Scientist: The target is an HTH marR-type domain-containing protein from Alphaproteobacteria: MKAGAHSTDAATGPTTPGATPLRWDIIELLFFAYRDFVGDADHVLEEFGFGRAHHRVVHFVTRYPGLKVADLLDVLRITKQSLGRVLKQLLDEGYIVQKAGDNDRRQRLLFATAKGEALVAKLAGLQTARITRALDSIGPENADSVRRFLLGMIDHTDPDKVLEEILRGSRKTVKDSR

The starting minibinder is: MTEEEKKKVQKLLDEVAKNFEKSGYAHHYYLEKLEKDHGGDKELIDSFRGFLLKANELFWEAIEFLSDLLEQ

Predicted complex (target, then binder):
């Protein structure tokens, strides 16, 4: 027994003639890795009465100053009503502020406050610690292979520039006020 | 609209946009101060938060109105 019973491993038997064996190992590891990854931040967020949606919003607003509500909807793929509730709480509690665009006053732009930036730095610090620990366990020189694997999992026409292109595409109709 | 009138509307729009931004920062500052001084009075805090939110949204509505006017 190699650390456990392996008779249930998806790679040990034929499932379909001529087909690639199912990667149950990776499918399940993605579930558990994500669960534990978000769990680190969840503990901190509970102290503020925040959930994962608050985390995602304050993260992107901090990383990309001047995002519009439409940009956030595109990135987060949530309803306008759900985003509105999250934004209202973040505005009320002073984590973000709003500004009319300098080049297009119709654009309601979002910016993190110092309070918002501090929260994001704390959460990103926890996330970075877990990532660093995992990279150390496999050799940190393999970080590029991990990055390339994650990029390969994402639907996009240019995987190397996924985030930049998503946000740049949404912002091309807006004169840059940053 | 005449070009002179457009310039006046644009100037007003820019001033309202500055007030919209200031209203957001004042919201944060005054709510923190009020909570420190009167944090046990939830009804007072909620009422004041409500007034600040309404004022901020009125500035935004004014921005939208003046922007529409400039596009005519």
């Amino acid at each position: 027994m190699k650390a456990g019973a392996h008779s249930t491993d998806a790679a040990t038997g034929p499932t379909t003639p001529g087909a690639t064996p199912l990667r149950w190992d990776i499918i399940e590891l993605l579930f558990f890795a994500y669960r534990d990854f978000v769990g680190d931040a969840d503990h901190v967020l509970e102290e503020f009465g925040f959930g994962r949606a608050h985390h995602r919003v304050v993260h992107f607003v901090t990383r990309y100053p001047g995002l519009k509500v439409a940009d956030l909807l595109d990135v987060l793929r949530i309803t306008k009503q759900s985003l509105g509730r999250v934004l209202k709480q973040l505005l009320d509690e002073g984590y973000i502020v709003q500004k009319a665009g300098d080049n297009d006053r119709r654009q309601r732009l979002l910016f993190a406050t110092a309070k918002g930036e501090a929260l994001v730095a704390k959460l990103a610090g926890l996330q970075t610690a877990r990532i660093t620990r995992a990279l150390d366990s496999i050799g940190p020189e393999n970080a590029d292979s991990v990055r390339r694997f994650l990029l390969g999992m994402i639907d996009h026409t240019d995987p190397d520039k996924v985030l930049e292109e998503i946000l740049r595409g949404s912002r091309k109709t807006v004169k840059d006020s940053r | 609209m005449t070009e002179e009138e457009k310039k006046k509307v644009q100037k007003l729009l820019d001033e309202v946009a500055k007030n919209f931004e200031k209203s957001g920062y004042a919201h944060h500052y005054y709510l923190e101060k009020l909570e420190k001084d009167h944090g046990g009075d939830k009804e007072l805090i909620d009422s004041f938060r409500g007034f600040l939110l309404k004022a901020n949204e009125l500035f935004w509505e004014a921005i939208e109105f003046l922007s529409d006017l400039l596009e005519q």

Every structure and effect we discuss rests on computational prediction, not measurement.

Can the A17D+H28S candidate out-bind the starting design?

Colleague: No, it is predicted to fall short. In the binder's first helix, Ala17 gains a negative charge and His28 trades its ring for a small hydroxyl side chain. Neither design is placed reliably on the target, so contacts cannot explain the loss.

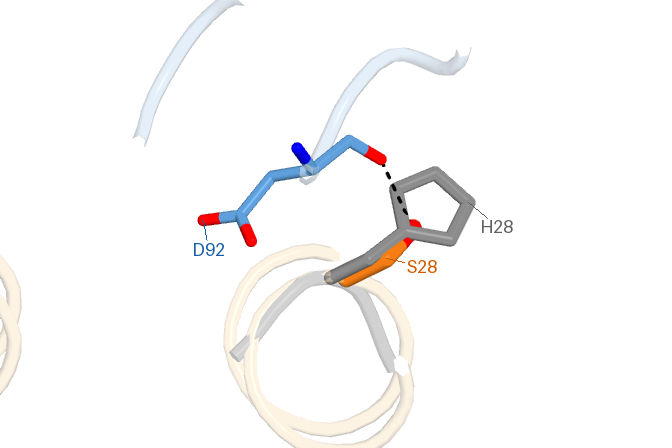
H28S near target Asp92, with the old binder laid onto the new pose, the old side chain gray, the new one orange and target residues blue. Only one of the repeated predictions is pictured each time, with dashes for its possible hydrogen bonds; the description keeps to bonds found in a majority of the models.

Scientist: How would you characterise the effect of A17Q+W60E on binding?

Colleague: Unfavourable: predicted binding suffers. Binder Ala17 becomes a longer, polar glutamine, and Trp60 in the second helix swaps its aromatic rings for an acid. The docking remains uncertain, and either mutation could be responsible.

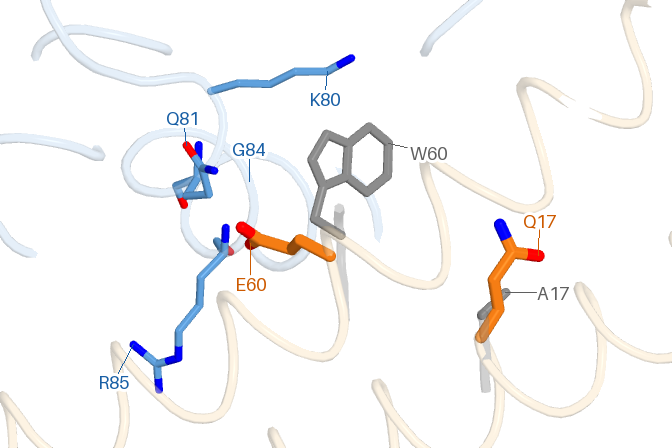
A17Q+W60E with target Lys80, Gln81, Gly84 and Arg85, the old binder laid onto the new pose.

Scientist: What does F20L+E21D do to affinity?

Colleague: It leaves predicted affinity about where it is. Both first-helix mutations are conservative: position 20 stays hydrophobic and position 21 acidic. That may be why they are tolerated, though there are no dependable contacts to check. The starting design stays.

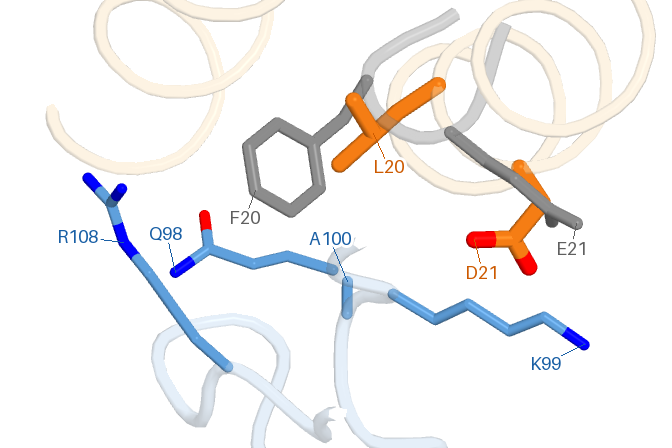
F20L+E21D beside target Gln98, Lys99, Ala100 and Arg108.

Scientist: Can W60D alone beat the starting design?

Colleague: No, its modelled binding is weaker. Both candidates with an acid in place of binder Trp60 lose ground, which suggests that its large ring system is useful, although neither has a trustworthy pose.

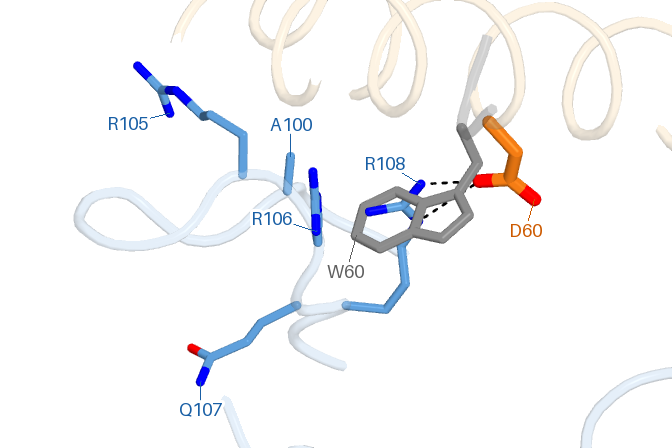
W60D with target Ala100, Arg105, Arg106, Gln107 and Arg108.

Scientist: What is the effect of R49K+E71P?

Colleague: Very favourable: predicted binding improves greatly, making this the best design so far. The binder now has a well-defined position. Its Lys49, in the second helix, rests against target Asp92 and forms a salt bridge with Glu93, both on a target helix. Pro71, in the binder's terminal loop, makes no consistent contact. Lysine suits that acidic patch, but arginine is positive too, and the mutations come together, so neither gets sole credit. Both carry forward.

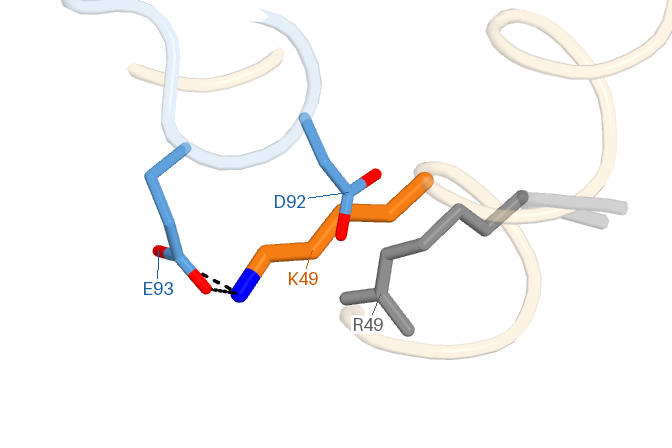
R49K beside target Asp92 and Glu93.

Scientist: What happens to affinity with Y25K?

Colleague: It is predicted to drop. Tyr25 in the binder's first helix lies against Val97 on a target strand, whereas lysine only grazes it. Binder Leu31 and Leu53 also lose their contacts with target Glu93 and Asp92, respectively. A broad ring probably covers the hydrophobic valine better than a flexible, charged chain.

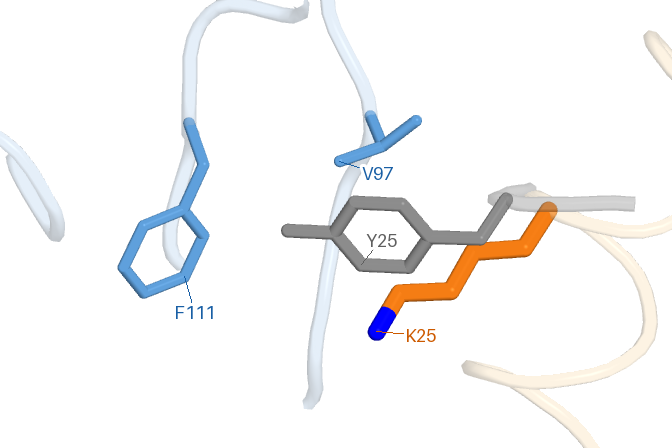
Y25K with target Val97 and Phe111.

Scientist: Can E21Y out-bind the best design so far?

Colleague: No, it falls far short in the prediction. Binder Glu21 sits against Lys99 on the target strand, and with tyrosine there the binder has no reliable placement. Losing a negative charge beside that lysine is a plausible cause, as is the added bulk.

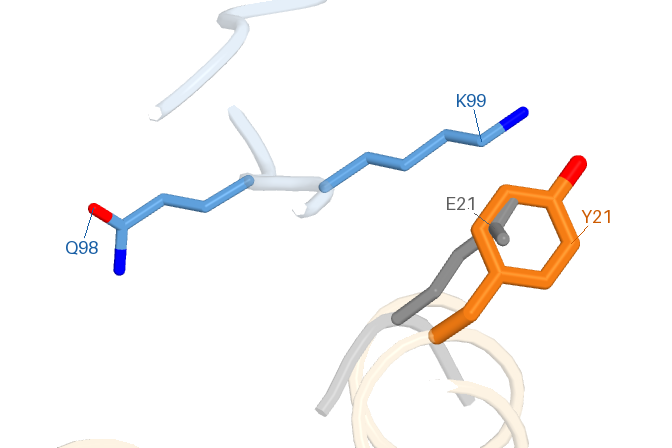
E21Y near target Gln98 and Lys99, with the variant laid onto the earlier design's pose.

Scientist: How does L13M+E64D affect binding?

Colleague: Very unfavourably: computed binding suffers badly, and the pose becomes uncertain. Beforehand, Leu13 in the binder's first helix leans on Arg105 in a target loop, while Glu64 in the second helix has no lasting contact. Methionine might fit the arginine less well, or aspartate might destabilise the helix; this candidate cannot separate the two.

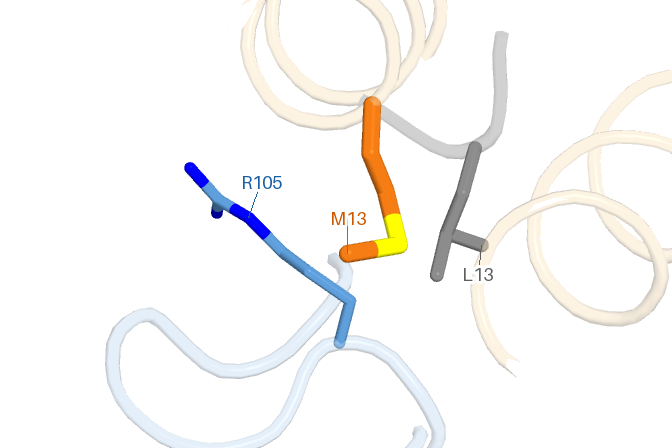
L13M beside target Arg105.

Scientist: What does K49N+E57Q do to affinity?

Colleague: It sharply reduces predicted affinity and leaves the docking unresolved. Both mutations remove a charge from the binder's second helix. Lys49 pairs with target Glu93, whereas Glu57 only brushes target Lys88, so the lost salt bridge is the likelier cause, though it is not isolated.

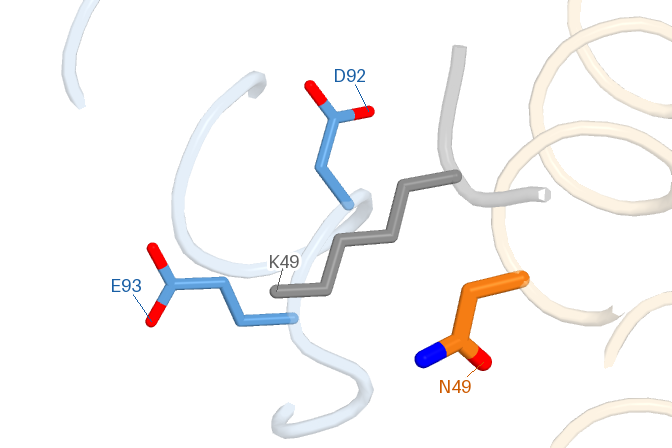
K49N with target Asp92 and Glu93.

Scientist: Can L52N outdo the best design so far?

Colleague: No, they roughly tie in predicted binding. Leu52 in the binder's second helix has no stable target contact, and asparagine just reaches target Leu91. Meanwhile, binder His27 and Leu53 stop packing against target Asp92. The mutation is not kept from this candidate.

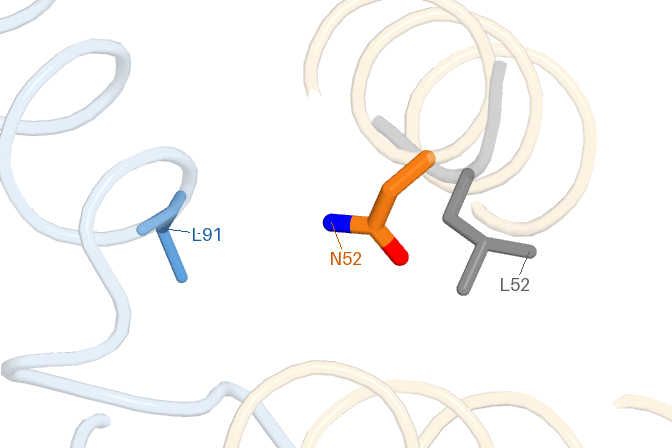
L52N near target Leu91.

Scientist: How would you describe the effect of E21K?

Colleague: Strongly unfavourable: expected binding is much weaker, with no dependable pose. The binder glutamate next to target Lys99 becomes a positive residue that would presumably repel it. Tyrosine also does badly here, while aspartate is tolerated alongside F20L in the starting design, so the position seems to want an acid.

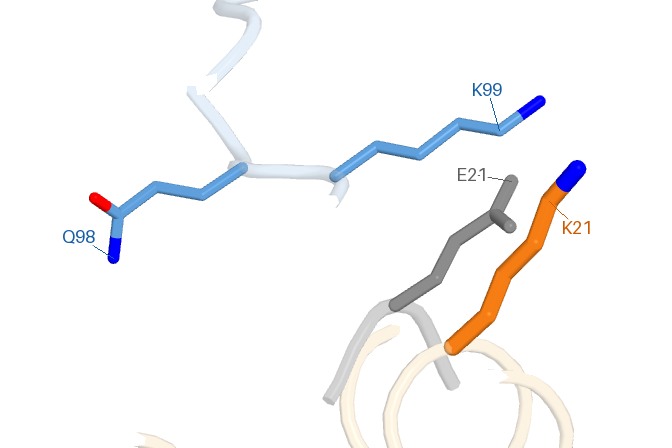
E21K near target Gln98 and Lys99, with the variant laid onto the earlier design's pose.

Scientist: What does F20V do to affinity?

Colleague: It lowers modelled affinity. Binder Phe20 covers target Gln98 and Lys99, but valine scarcely reaches Gln98. Binder Trp60 picks up contacts with both, including a hydrogen bond to Gln98. However, binder Asn56 loses its hydrogen bond to that glutamine, and binder His27 and Leu53 lose packing against target Asp92 and Lys88, respectively. Valine is probably too small here.

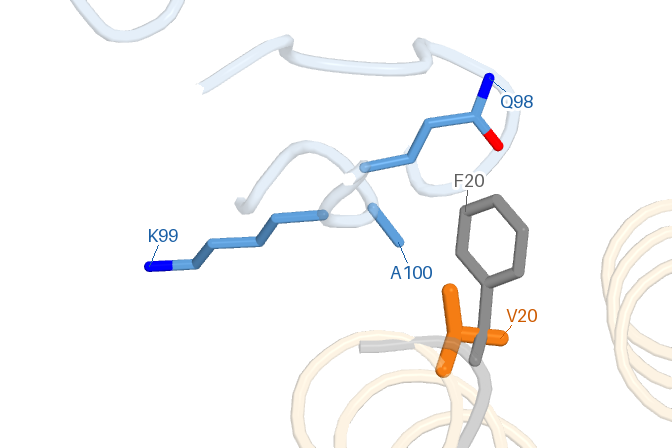
F20V beside target Gln98, Lys99 and Ala100.

Scientist: Can L52N+L53S out-bind the best design so far?

Colleague: Yes, by a wide predicted margin, and both mutations carry forward. Binder Asn52 hydrogen-bonds to target Asp92, where Leu52 has no regular contact. Binder Leu53 presses against target Lys88 and Asp92, while the smaller serine touches them only lightly. Binder Lys49 gains packing against target Glu93, although binder Asn56 loses its hydrogen bond to target Gln98.

Since L52N alone ties, adding L53S makes the difference. Perhaps shrinking that side chain lets the binder's polar groups settle against the charged helix. Whether serine would help without Asn52 is unknown.

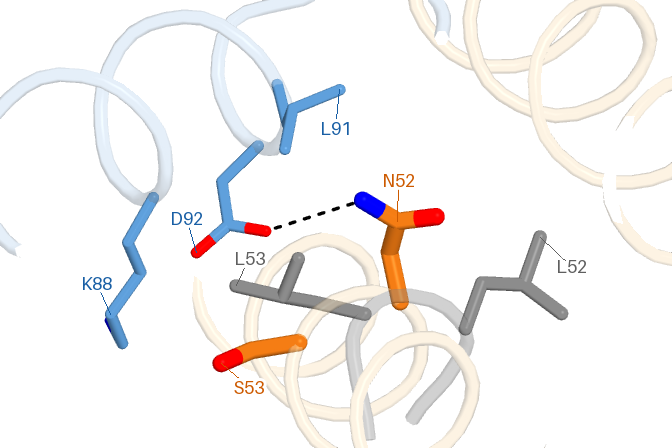
L52N+L53S with target Lys88, Leu91 and Asp92.

Scientist: What effect does H28V have on binding?

Colleague: A favourable one: predicted binding improves, and the mutation is kept. Binder His28 hydrogen-bonds to the backbone of target Gly94 and contacts Thr113, both in target loops. Valine gives up that bond but nestles against both residues, and binder Glu21 gains a salt bridge with target Lys99. Compact nonpolar packing may matter more here than hydrogen bonding. The loss with A17D+H28S fits that idea without establishing it.

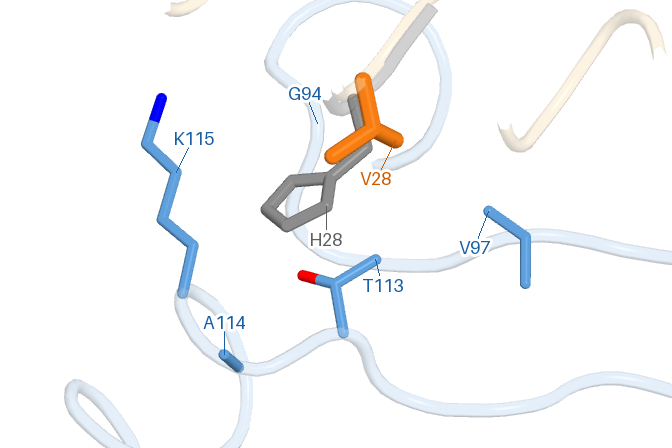
H28V among target Gly94, Val97, Thr113, Ala114 and Lys115.

Scientist: What does F20I do to affinity?

Colleague: Predicted affinity is about the same, so Phe20 stays. Isoleucine keeps the contact with target Gln98 but not Lys99. Binder Asn56 and Trp60 gain hydrogen bonds to Gln98, and Trp60 packs against it instead of target Arg106, while binder Glu21 loses its salt bridge. These changes may offset each other. Isoleucine, like leucine, seems to offer enough bulk where valine does not, though each is tried in a different background.

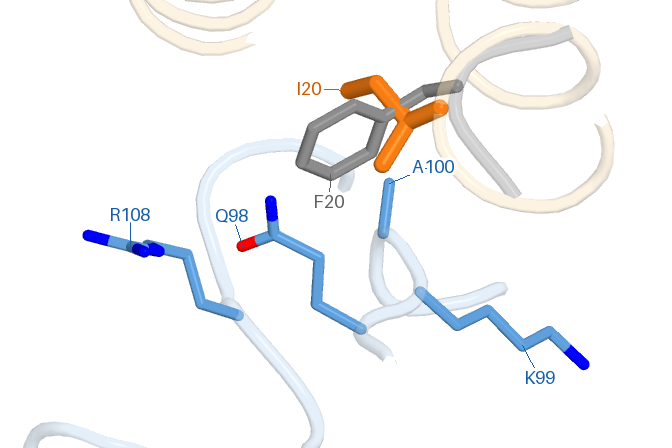
F20I beside target Gln98, Lys99, Ala100 and Arg108.

Scientist: Which design is best overall?

Colleague: The one carrying H28V+R49K+L52N+L53S+E71P. Its interface is confidently modelled, and it is predicted to bind far better than the start. Its sequence is: MTEEEKKKVQKLLDEVAKNFEKSGYAHVYYLEKLEKDHGGDKELIDSFKGFNSKANELFWEAIEFLSDLLPQ

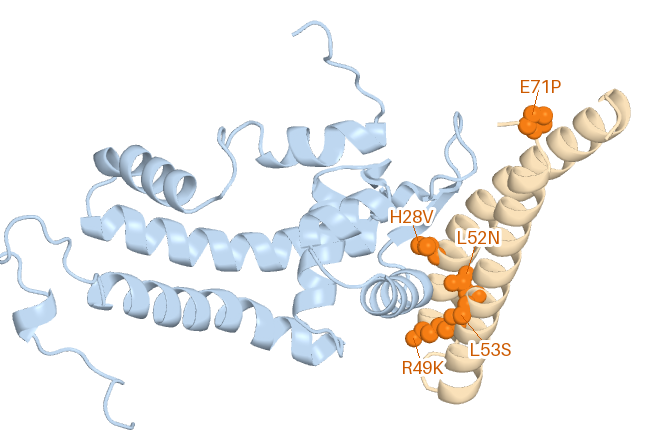
The whole final complex, with the target pale blue, the binder pale orange and side chains that differ from the start as orange spheres.

Scientist: What does this target want from a binder?

Colleague: At the target's charged helix, the predictions favour polar partners. Binder Lys49 pairs with target Glu93, Asn52 hydrogen-bonds to target Asp92, and His27 bonds to that aspartate's backbone. In the final model, the binder's small Ser53 also hydrogen-bonds to target Lys88 and Asp92.

Along the target strand, they favour a sizeable hydrophobic residue at binder position 20 against Gln98, an acid at 21 facing Lys99, and tyrosine at 25 over Val97. A compact valine at 28 suits target Gly94 and Thr113.

Around the target's arginine-rich loop, binder Leu13, Ala17, Trp60 and Ile63 supply packing. Binder Asp14 and Asp68 form salt bridges with target Arg105 and Arg106, respectively, though no candidate tests those pairs.

The predictions argue against lysine or tyrosine at binder position 21, valine at 20, lysine at 25 and an acid at 60. Removing the charge at 49 or replacing Leu13 also looks risky, though that evidence comes only from paired mutations.